# Shaping a nanobody against ThiS

Our target is the bacterial sulfur carrier protein ThiS: MKILCNGEAQETPSGTRVADYLSQLGLDASSVVVECDGKILTREEYASHVLQDGSVLELIRFVGGG

Our starting nanobody, numbered sequentially along its chain, is: QVQLVESGGGLVQPGGSLRLSCAASGFTSRHHAMGWFRQDPGKEREFVAALNEAIGATAYADSVKGRFTISRDNAKNTLYLQMNNPKPEDTAVYYCARAKEPLFSTSIEDYAYWGQGTQVTVSS

Here is the predicted structure of the unmutated complex.
Amino acid sequence: MKILCNGEAQETPSGTRVADYLSQLGLDASSVVVECDGKILTREEYASHVLQDGSVLELIRFVGGG
Amino acid sequence: QVQLVESGGGLVQPGGSLRLSCAASGFTSRHHAMGWFRQDPGKEREFVAALNEAIGATAYADSVKGRFTISRDNAKNTLYLQMNNPKPEDTAVYYCARAKEPLFSTSIEDYAYWGQGTQVTVSS
């Protein structure tokens, strides 16, 4: 299954949820906002939203100062 | 090519107002943070305000909260800083900046693209 993440093509198993994908990237879900196909997902949706073939993700990280 | 051009700087009296503009070209993404930083001669550049429009996030330095407002016009690809009730301490060169990655941050290290700066002078 192919998706776009921050403009880069990625492959992920069919049935992958947003929360699973964030974990695979080593990202803390509490520090990331996910936009999927133009819609900002709520934190609750991360666990239930299943990625589709051709899904377009923008992962927007909150990063702290040094 | 990413290019940022600031304008709107000048002399302003305390208690007045001034609006800075930053025209951006070479990108249209609303997922990247944009911000304003400022620098006095001989000092480090310091954070003033940041915005990520895609997520509606804003942040301000404590010294400008309640007086300055950051905003963006996506159609014009222009970032603004509305400076209300400026103080002599706000005198500085103001720089527009943009993050290289989709993020929101108040840290100068996360900003990769910079304008040339515009001078703001608040009379004492």

Every structure here, and every verdict on whether binding rises, falls or holds, is computed rather than measured.

## Ala54 to Arg, Glu101 to Ser, Ser105 to Tyr

We begin with three substitutions in the binder. Ala54, in CDR2, grazes the target's Ile40 and Ile60. In CDR3, Glu101 forms a salt bridge with target Arg61, and Ser105 brushes Val63.

It would seem that the trio leaves predicted affinity lower. The variant has no reliable placement on ThiS, but removing an acid that faces Arg61 may contribute. The starting design remains our incumbent, the one to beat.

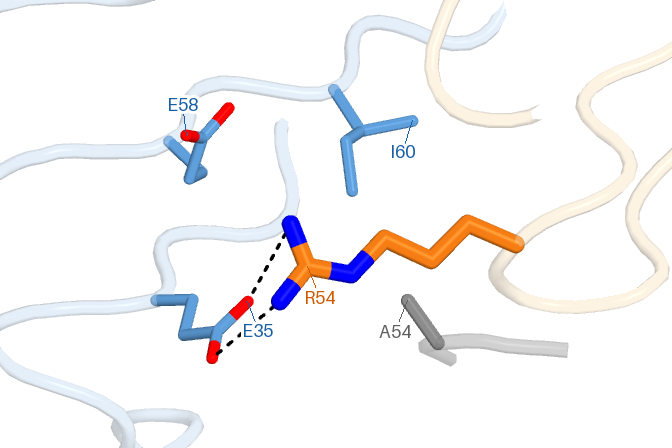
Ala54 to Arg, with the old side chain gray, the new one orange, and target Glu35, Glu58 and Ile60 blue. Only one of the repeated predictions is pictured each time, with dashes for its possible hydrogen bonds; the description keeps to bonds found in a majority of the models.

## Pro102 to Met, Leu103 to Phe, Ser107 to Glu

This step stays within CDR3. Pro102 hydrogen-bonds backbone to backbone with target Arg61, Leu103 rests on Val63, and Ser107 bonds to the backbone of Gly65.

When binding is assessed, the variant is predicted to hold less strongly than the incumbent. Its contacts are uncertain. Losing proline's rigidity could loosen the loop, though we cannot separate the three effects.

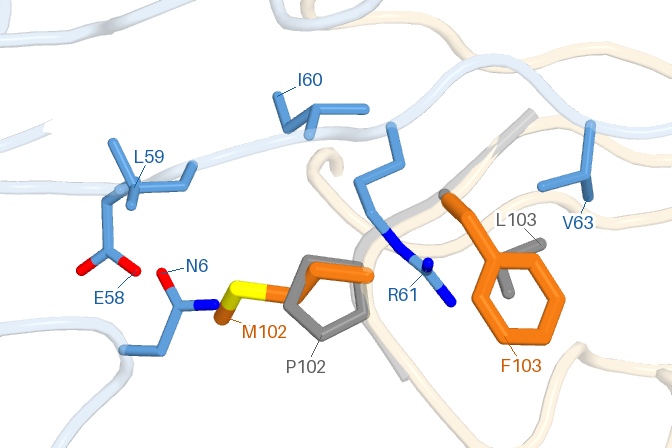
Pro102 to Met and Leu103 to Phe, with target residues including Ile60, Arg61 and Val63.

## Glu101 to Trp, Phe104 to Leu

The binder's Glu101, remember, pairs with Arg61. Phe104 lies against target Phe62 while its backbone bonds to those of Arg61 and Val63.

We enter this one as a predicted regression from the incumbent. No dependable complex emerges, so the missing charge, tryptophan's bulk and the lost ring at 104 all remain possible causes.

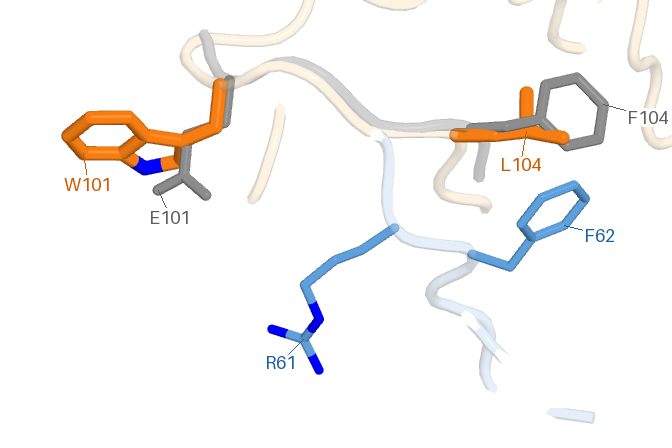
Glu101 to Trp and Phe104 to Leu, with target Arg61 and Phe62.

## Asp110 to Glu

Now take a single substitution in CDR3, where Asp110 sits against the target's Val63. Glutamate keeps the charge and adds a methylene group.

What this does, basically, is boost predicted binding, and we carry it forward. Glu110 still meets Val63. Elsewhere, binder Pro102 gains contact with target Asn6, and Ser105 gains a hydrogen bond to Val63's backbone. Perhaps the longer side chain lets the whole loop settle more comfortably.

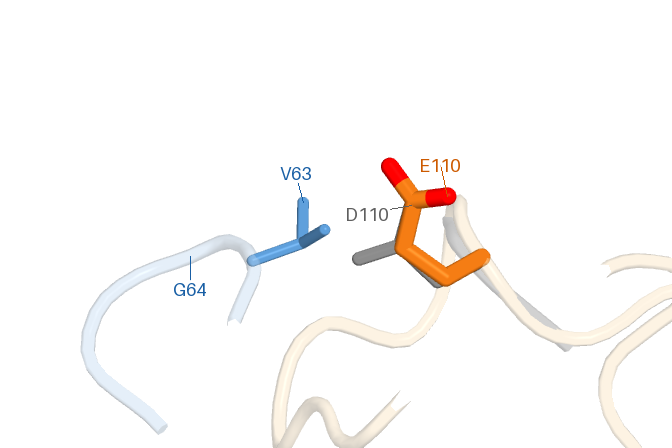
Asp110 to Glu, with target Val63 and Gly64.

## Asn52 to Leu, Ala57 to His

Over in CDR2, Asn52 only skims target Ile60, and Ala57 makes no lasting contact.

Together, these substitutions strengthen modelled binding, and both join the incumbent. Leu52 nestles against Ile60 and Phe62, and His57 also reaches Phe62. Binder Ile55 trades Ile60 for Ile40, Pro102 loses Asn6, and Ser107 loses a hydrogen bond to Gly64's backbone. A nonpolar chain and a ring plausibly cover this hydrophobic patch better, but neither can take the credit alone.

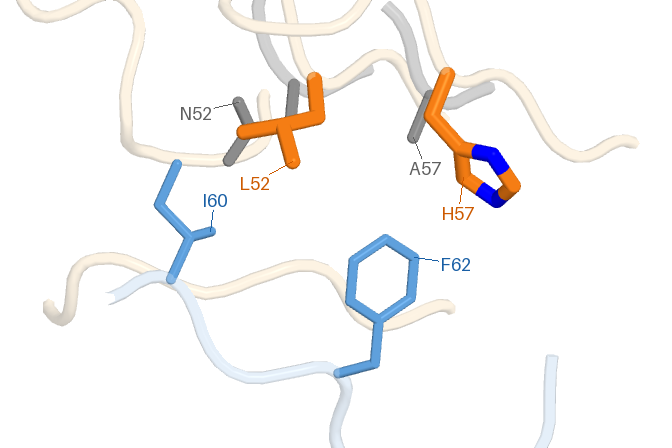
Asn52 to Leu and Ala57 to His, with target Ile60 and Phe62.

## Arg30 to Lys, Leu52 to Tyr, Leu103 to Asp

Here all three binder loops change. Arg30, in CDR1, makes a salt bridge with target Glu35. Leu52 covers Ile60 and Phe62, and Leu103 leans on Arg61 and Val63.

According to the prediction, this variant binds far worse than the incumbent. Without a trustworthy pose we can only infer why: aspartate brings charge to a nonpolar contact, tyrosine may crowd Ile60, and lysine may pair differently with Glu35.

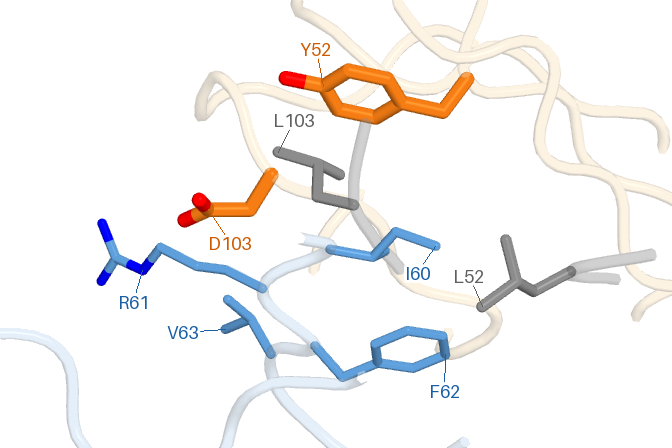
Leu103 to Asp and Leu52 to Tyr, with target Ile60, Arg61, Phe62 and Val63.

## His31 to Lys, Phe104 to Ala

His31, in CDR1, hydrogen-bonds to target Glu35 and lies against it, Glu58 and Ile60. Binder Phe104 still touches Phe62 and pairs with the target's backbone.

It would seem that these substitutions leave computed affinity much lower, with no clear binding arrangement. Lysine sounds attractive beside glutamates, but it may not reproduce histidine's fit, and alanine offers Phe62 little surface. Either could be responsible.

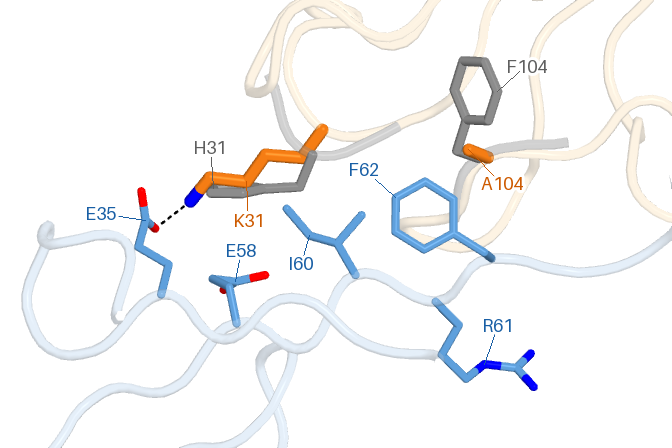
Phe104 to Ala and His31 to Lys, with target residues including Glu35, Glu58 and Phe62.

## Pro102 to Met, Leu103 to Tyr, Phe104 to Gln

This step replaces a continuous run of CDR3. Pro102 and Phe104 supply backbone hydrogen bonds, while Leu103 and Phe104 between them cover the target from Arg61 to Val63.

Assessed for binding, the variant is expected to hold far less strongly than the incumbent. We cannot say where it sits. Giving up proline while making both following residues more polar may unsettle this strand-like pairing.

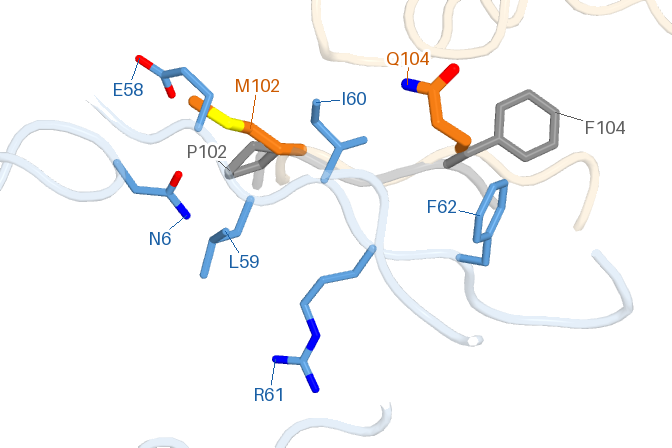
Pro102 to Met and Phe104 to Gln, with target residues including Ile60, Arg61 and Phe62.

## Ser107 to Ile

In the incumbent, Ser107 makes only glancing contact with Gly64 and Gly65 in the target's tail.

This goes down as no real predicted change, so serine stays. Isoleucine does press against both glycines, but they have no side chains to bury, which may be why the added contact brings no clear gain.

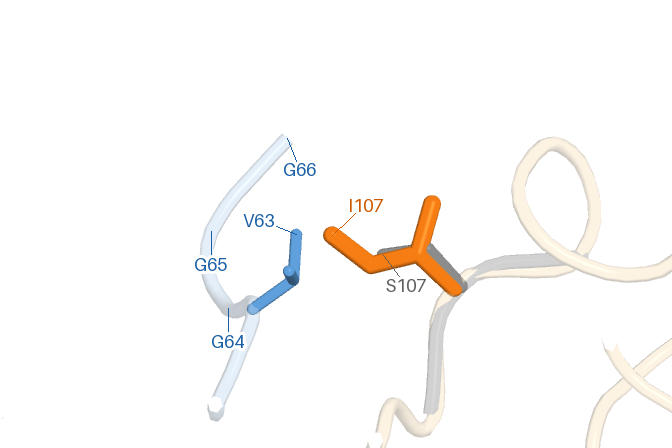
Ser107 to Ile, with target Val63, Gly64, Gly65 and Gly66.

## Gly56 to Asp

Gly56, in CDR2, has no stable contact with ThiS. Aspartate adds a charge and restricts the backbone.

What this does, basically, is leave predicted binding about as it was. Asp56 finds no steady partner either, so the position probably lies outside the interface. We keep glycine.

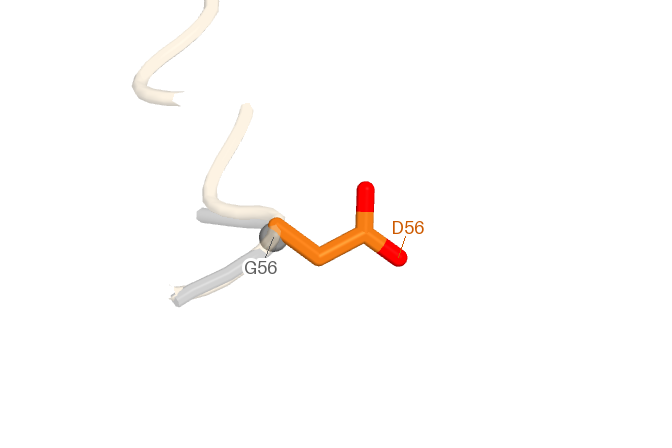
Gly56 to Asp, with no target residue near enough to draw.

## His57 to Lys, Ser105 to Leu

The binder's His57 rests on target Phe62. Its Ser105 touches Val63 and hydrogen-bonds to that residue's backbone.

The pair greatly weakens modelled binding, and no convincing pose remains. Lysine gives up the ring beside Phe62, while leucine replaces a small hydroxyl-bearing side chain with nonpolar bulk. Either change might spoil the fit.

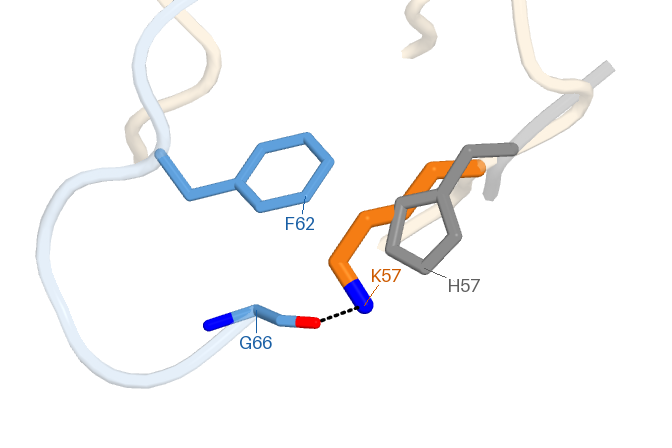
His57 to Lys, with target Phe62 and Gly66.

## Ala99 to Val, Phe104 to Val, Thr106 to Gly

Back in CDR3, Ala99 has no persistent target contact. Phe104 meets Phe62 and bonds to the backbones of Arg61 and Val63. Thr106 bonds to target Gly65's backbone and touches Gly66.

According to the prediction, this variant binds better than the incumbent, and all three substitutions go forward. Val99 still has no steady contact, and Val104 keeps phenylalanine's partners. Gly106 now pairs backbone to backbone with Gly64 and Gly65, as Ser107 does with Gly64. Ser105 shifts its hydrogen bond from Val63 to Gly64, binder Ala59 meets Gly66, and Leu52 lets go of Phe62.

Glycine's flexibility may let the loop follow the target's tail, and valine suits an extended backbone, but this step isolates neither effect.

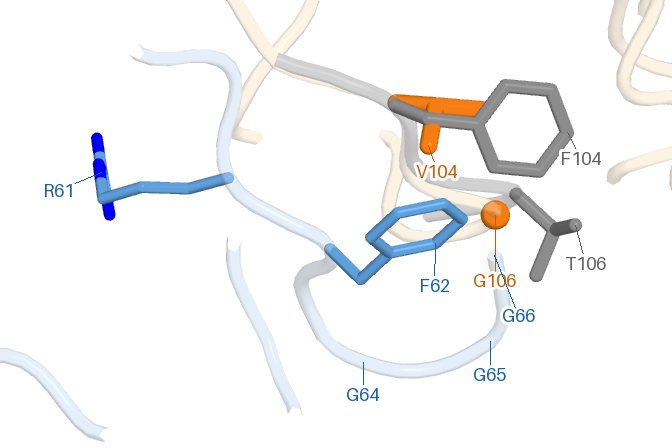
Phe104 to Val and Thr106 to Gly, with target Arg61, Phe62 and Gly64 through Gly66.

## Glu53 to Ala

Glu53 sits in CDR2 without a consistent partner on the target.

It would seem that trimming it to alanine leaves predicted affinity roughly where it was. Ala53 has no regular contact either, suggesting that this charge matters little. The incumbent keeps glutamate.

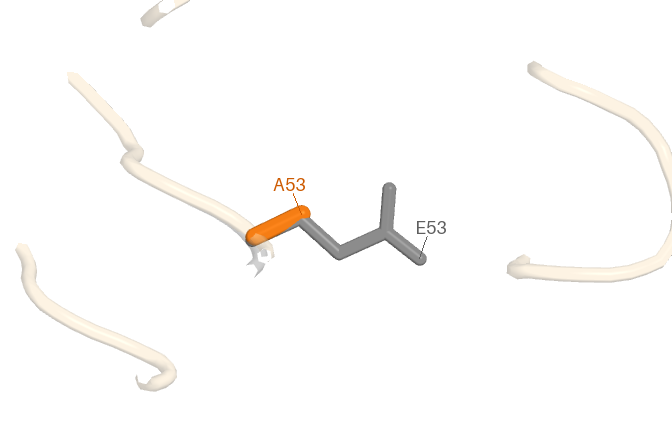
Glu53 to Ala, with no target residue close enough to show.

## Ser105 to Ala

This substitution removes just a hydroxyl. The binder's Ser105 currently lies against target Val63 and hydrogen-bonds to Gly64's backbone.

When we turn to binding, the variant is predicted to hold far less strongly than the incumbent, and it cannot be placed reliably. Here the loss belongs to one substitution. The hydroxyl probably anchors the loop to the tail, which would also fit the earlier setback involving leucine at this position.

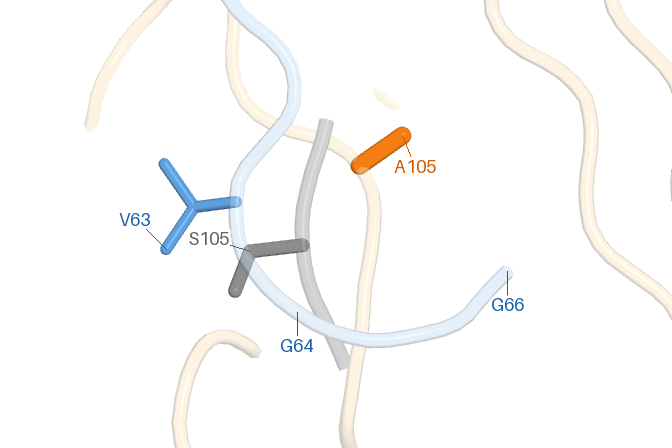
Ser105 to Ala, with target Val63, Gly64 and Gly66.

## Leu52 to Ala, Ser105 to Ala

We again remove the serine that meets target Val63 and Gly64, and also shorten Leu52, which rests on Ile60.

Our entry is a large predicted regression from the incumbent, with no secure pose. Since Ser105 to Ala is so costly alone, we learn little about alanine at 52.

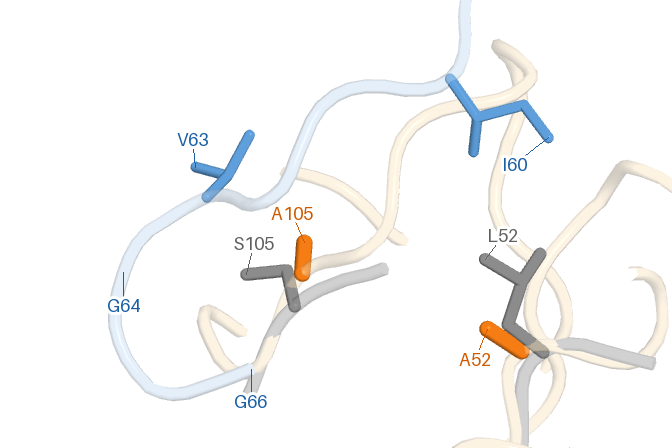
Ser105 to Ala and Leu52 to Ala, laid onto the earlier design's pose, with target Ile60, Val63, Gly64 and Gly66.

## Leu52 to Phe

Here the binder's leucine against target Ile60 becomes a larger, aromatic residue.

This substitution sharply weakens predicted binding. There are no dependable contacts to explain it, but both residues are hydrophobic, so shape is the likely issue: a rigid ring may not fit where leucine does.

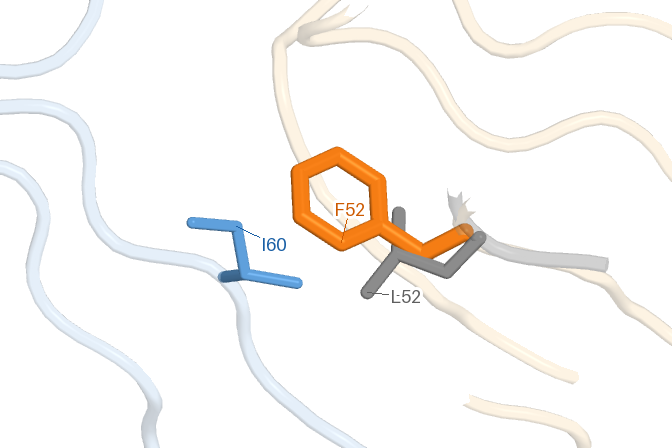
Leu52 to Phe, with target Ile60.

## The substitutions carried forward

The best design overall combines Asn52 to Leu, Ala57 to His, Ala99 to Val, Phe104 to Val, Thr106 to Gly and Asp110 to Glu. It is predicted to bind far better than the start, with moderate confidence in its modelled interface.

Its sequence is: QVQLVESGGGLVQPGGSLRLSCAASGFTSRHHAMGWFRQDPGKEREFVAALLEAIGHTAYADSVKGRFTISRDNAKNTLYLQMNNPKPEDTAVYYCARVKEPLVSGSIEEYAYWGQGTQVTVSS

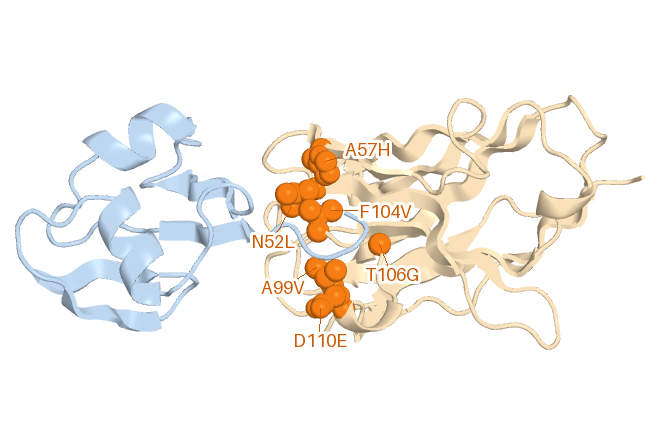
The whole final complex, with the target pale blue, the binder pale orange, and side chains that differ from the start as orange spheres.

So what does ThiS want? The predictions favor a CDR3 whose backbone pairs with the target from Arg61 into the glycine tail, through Pro102, Val104, Gly106 and Ser107. They favor nonpolar side chains at 103 and 104, glutamate over aspartate at 110, and especially serine's hydroxyl at 105. Binder Glu101's original salt bridge is absent from the final interface.

Around target Ile60 and Phe62, they favor aliphatic Leu52 and Ile55 alongside the ring of His57. In CDR1, basic Arg30 and hydrogen-bonding His31 engage target Glu35, though neither is tested alone.

The predictions argue against phenylalanine at 52 and alanine at 105 and, less certainly, against replacing Pro102 or making 103 and 104 polar. The substitutions tried singly at 53, 56 and 107 offer no clear benefit.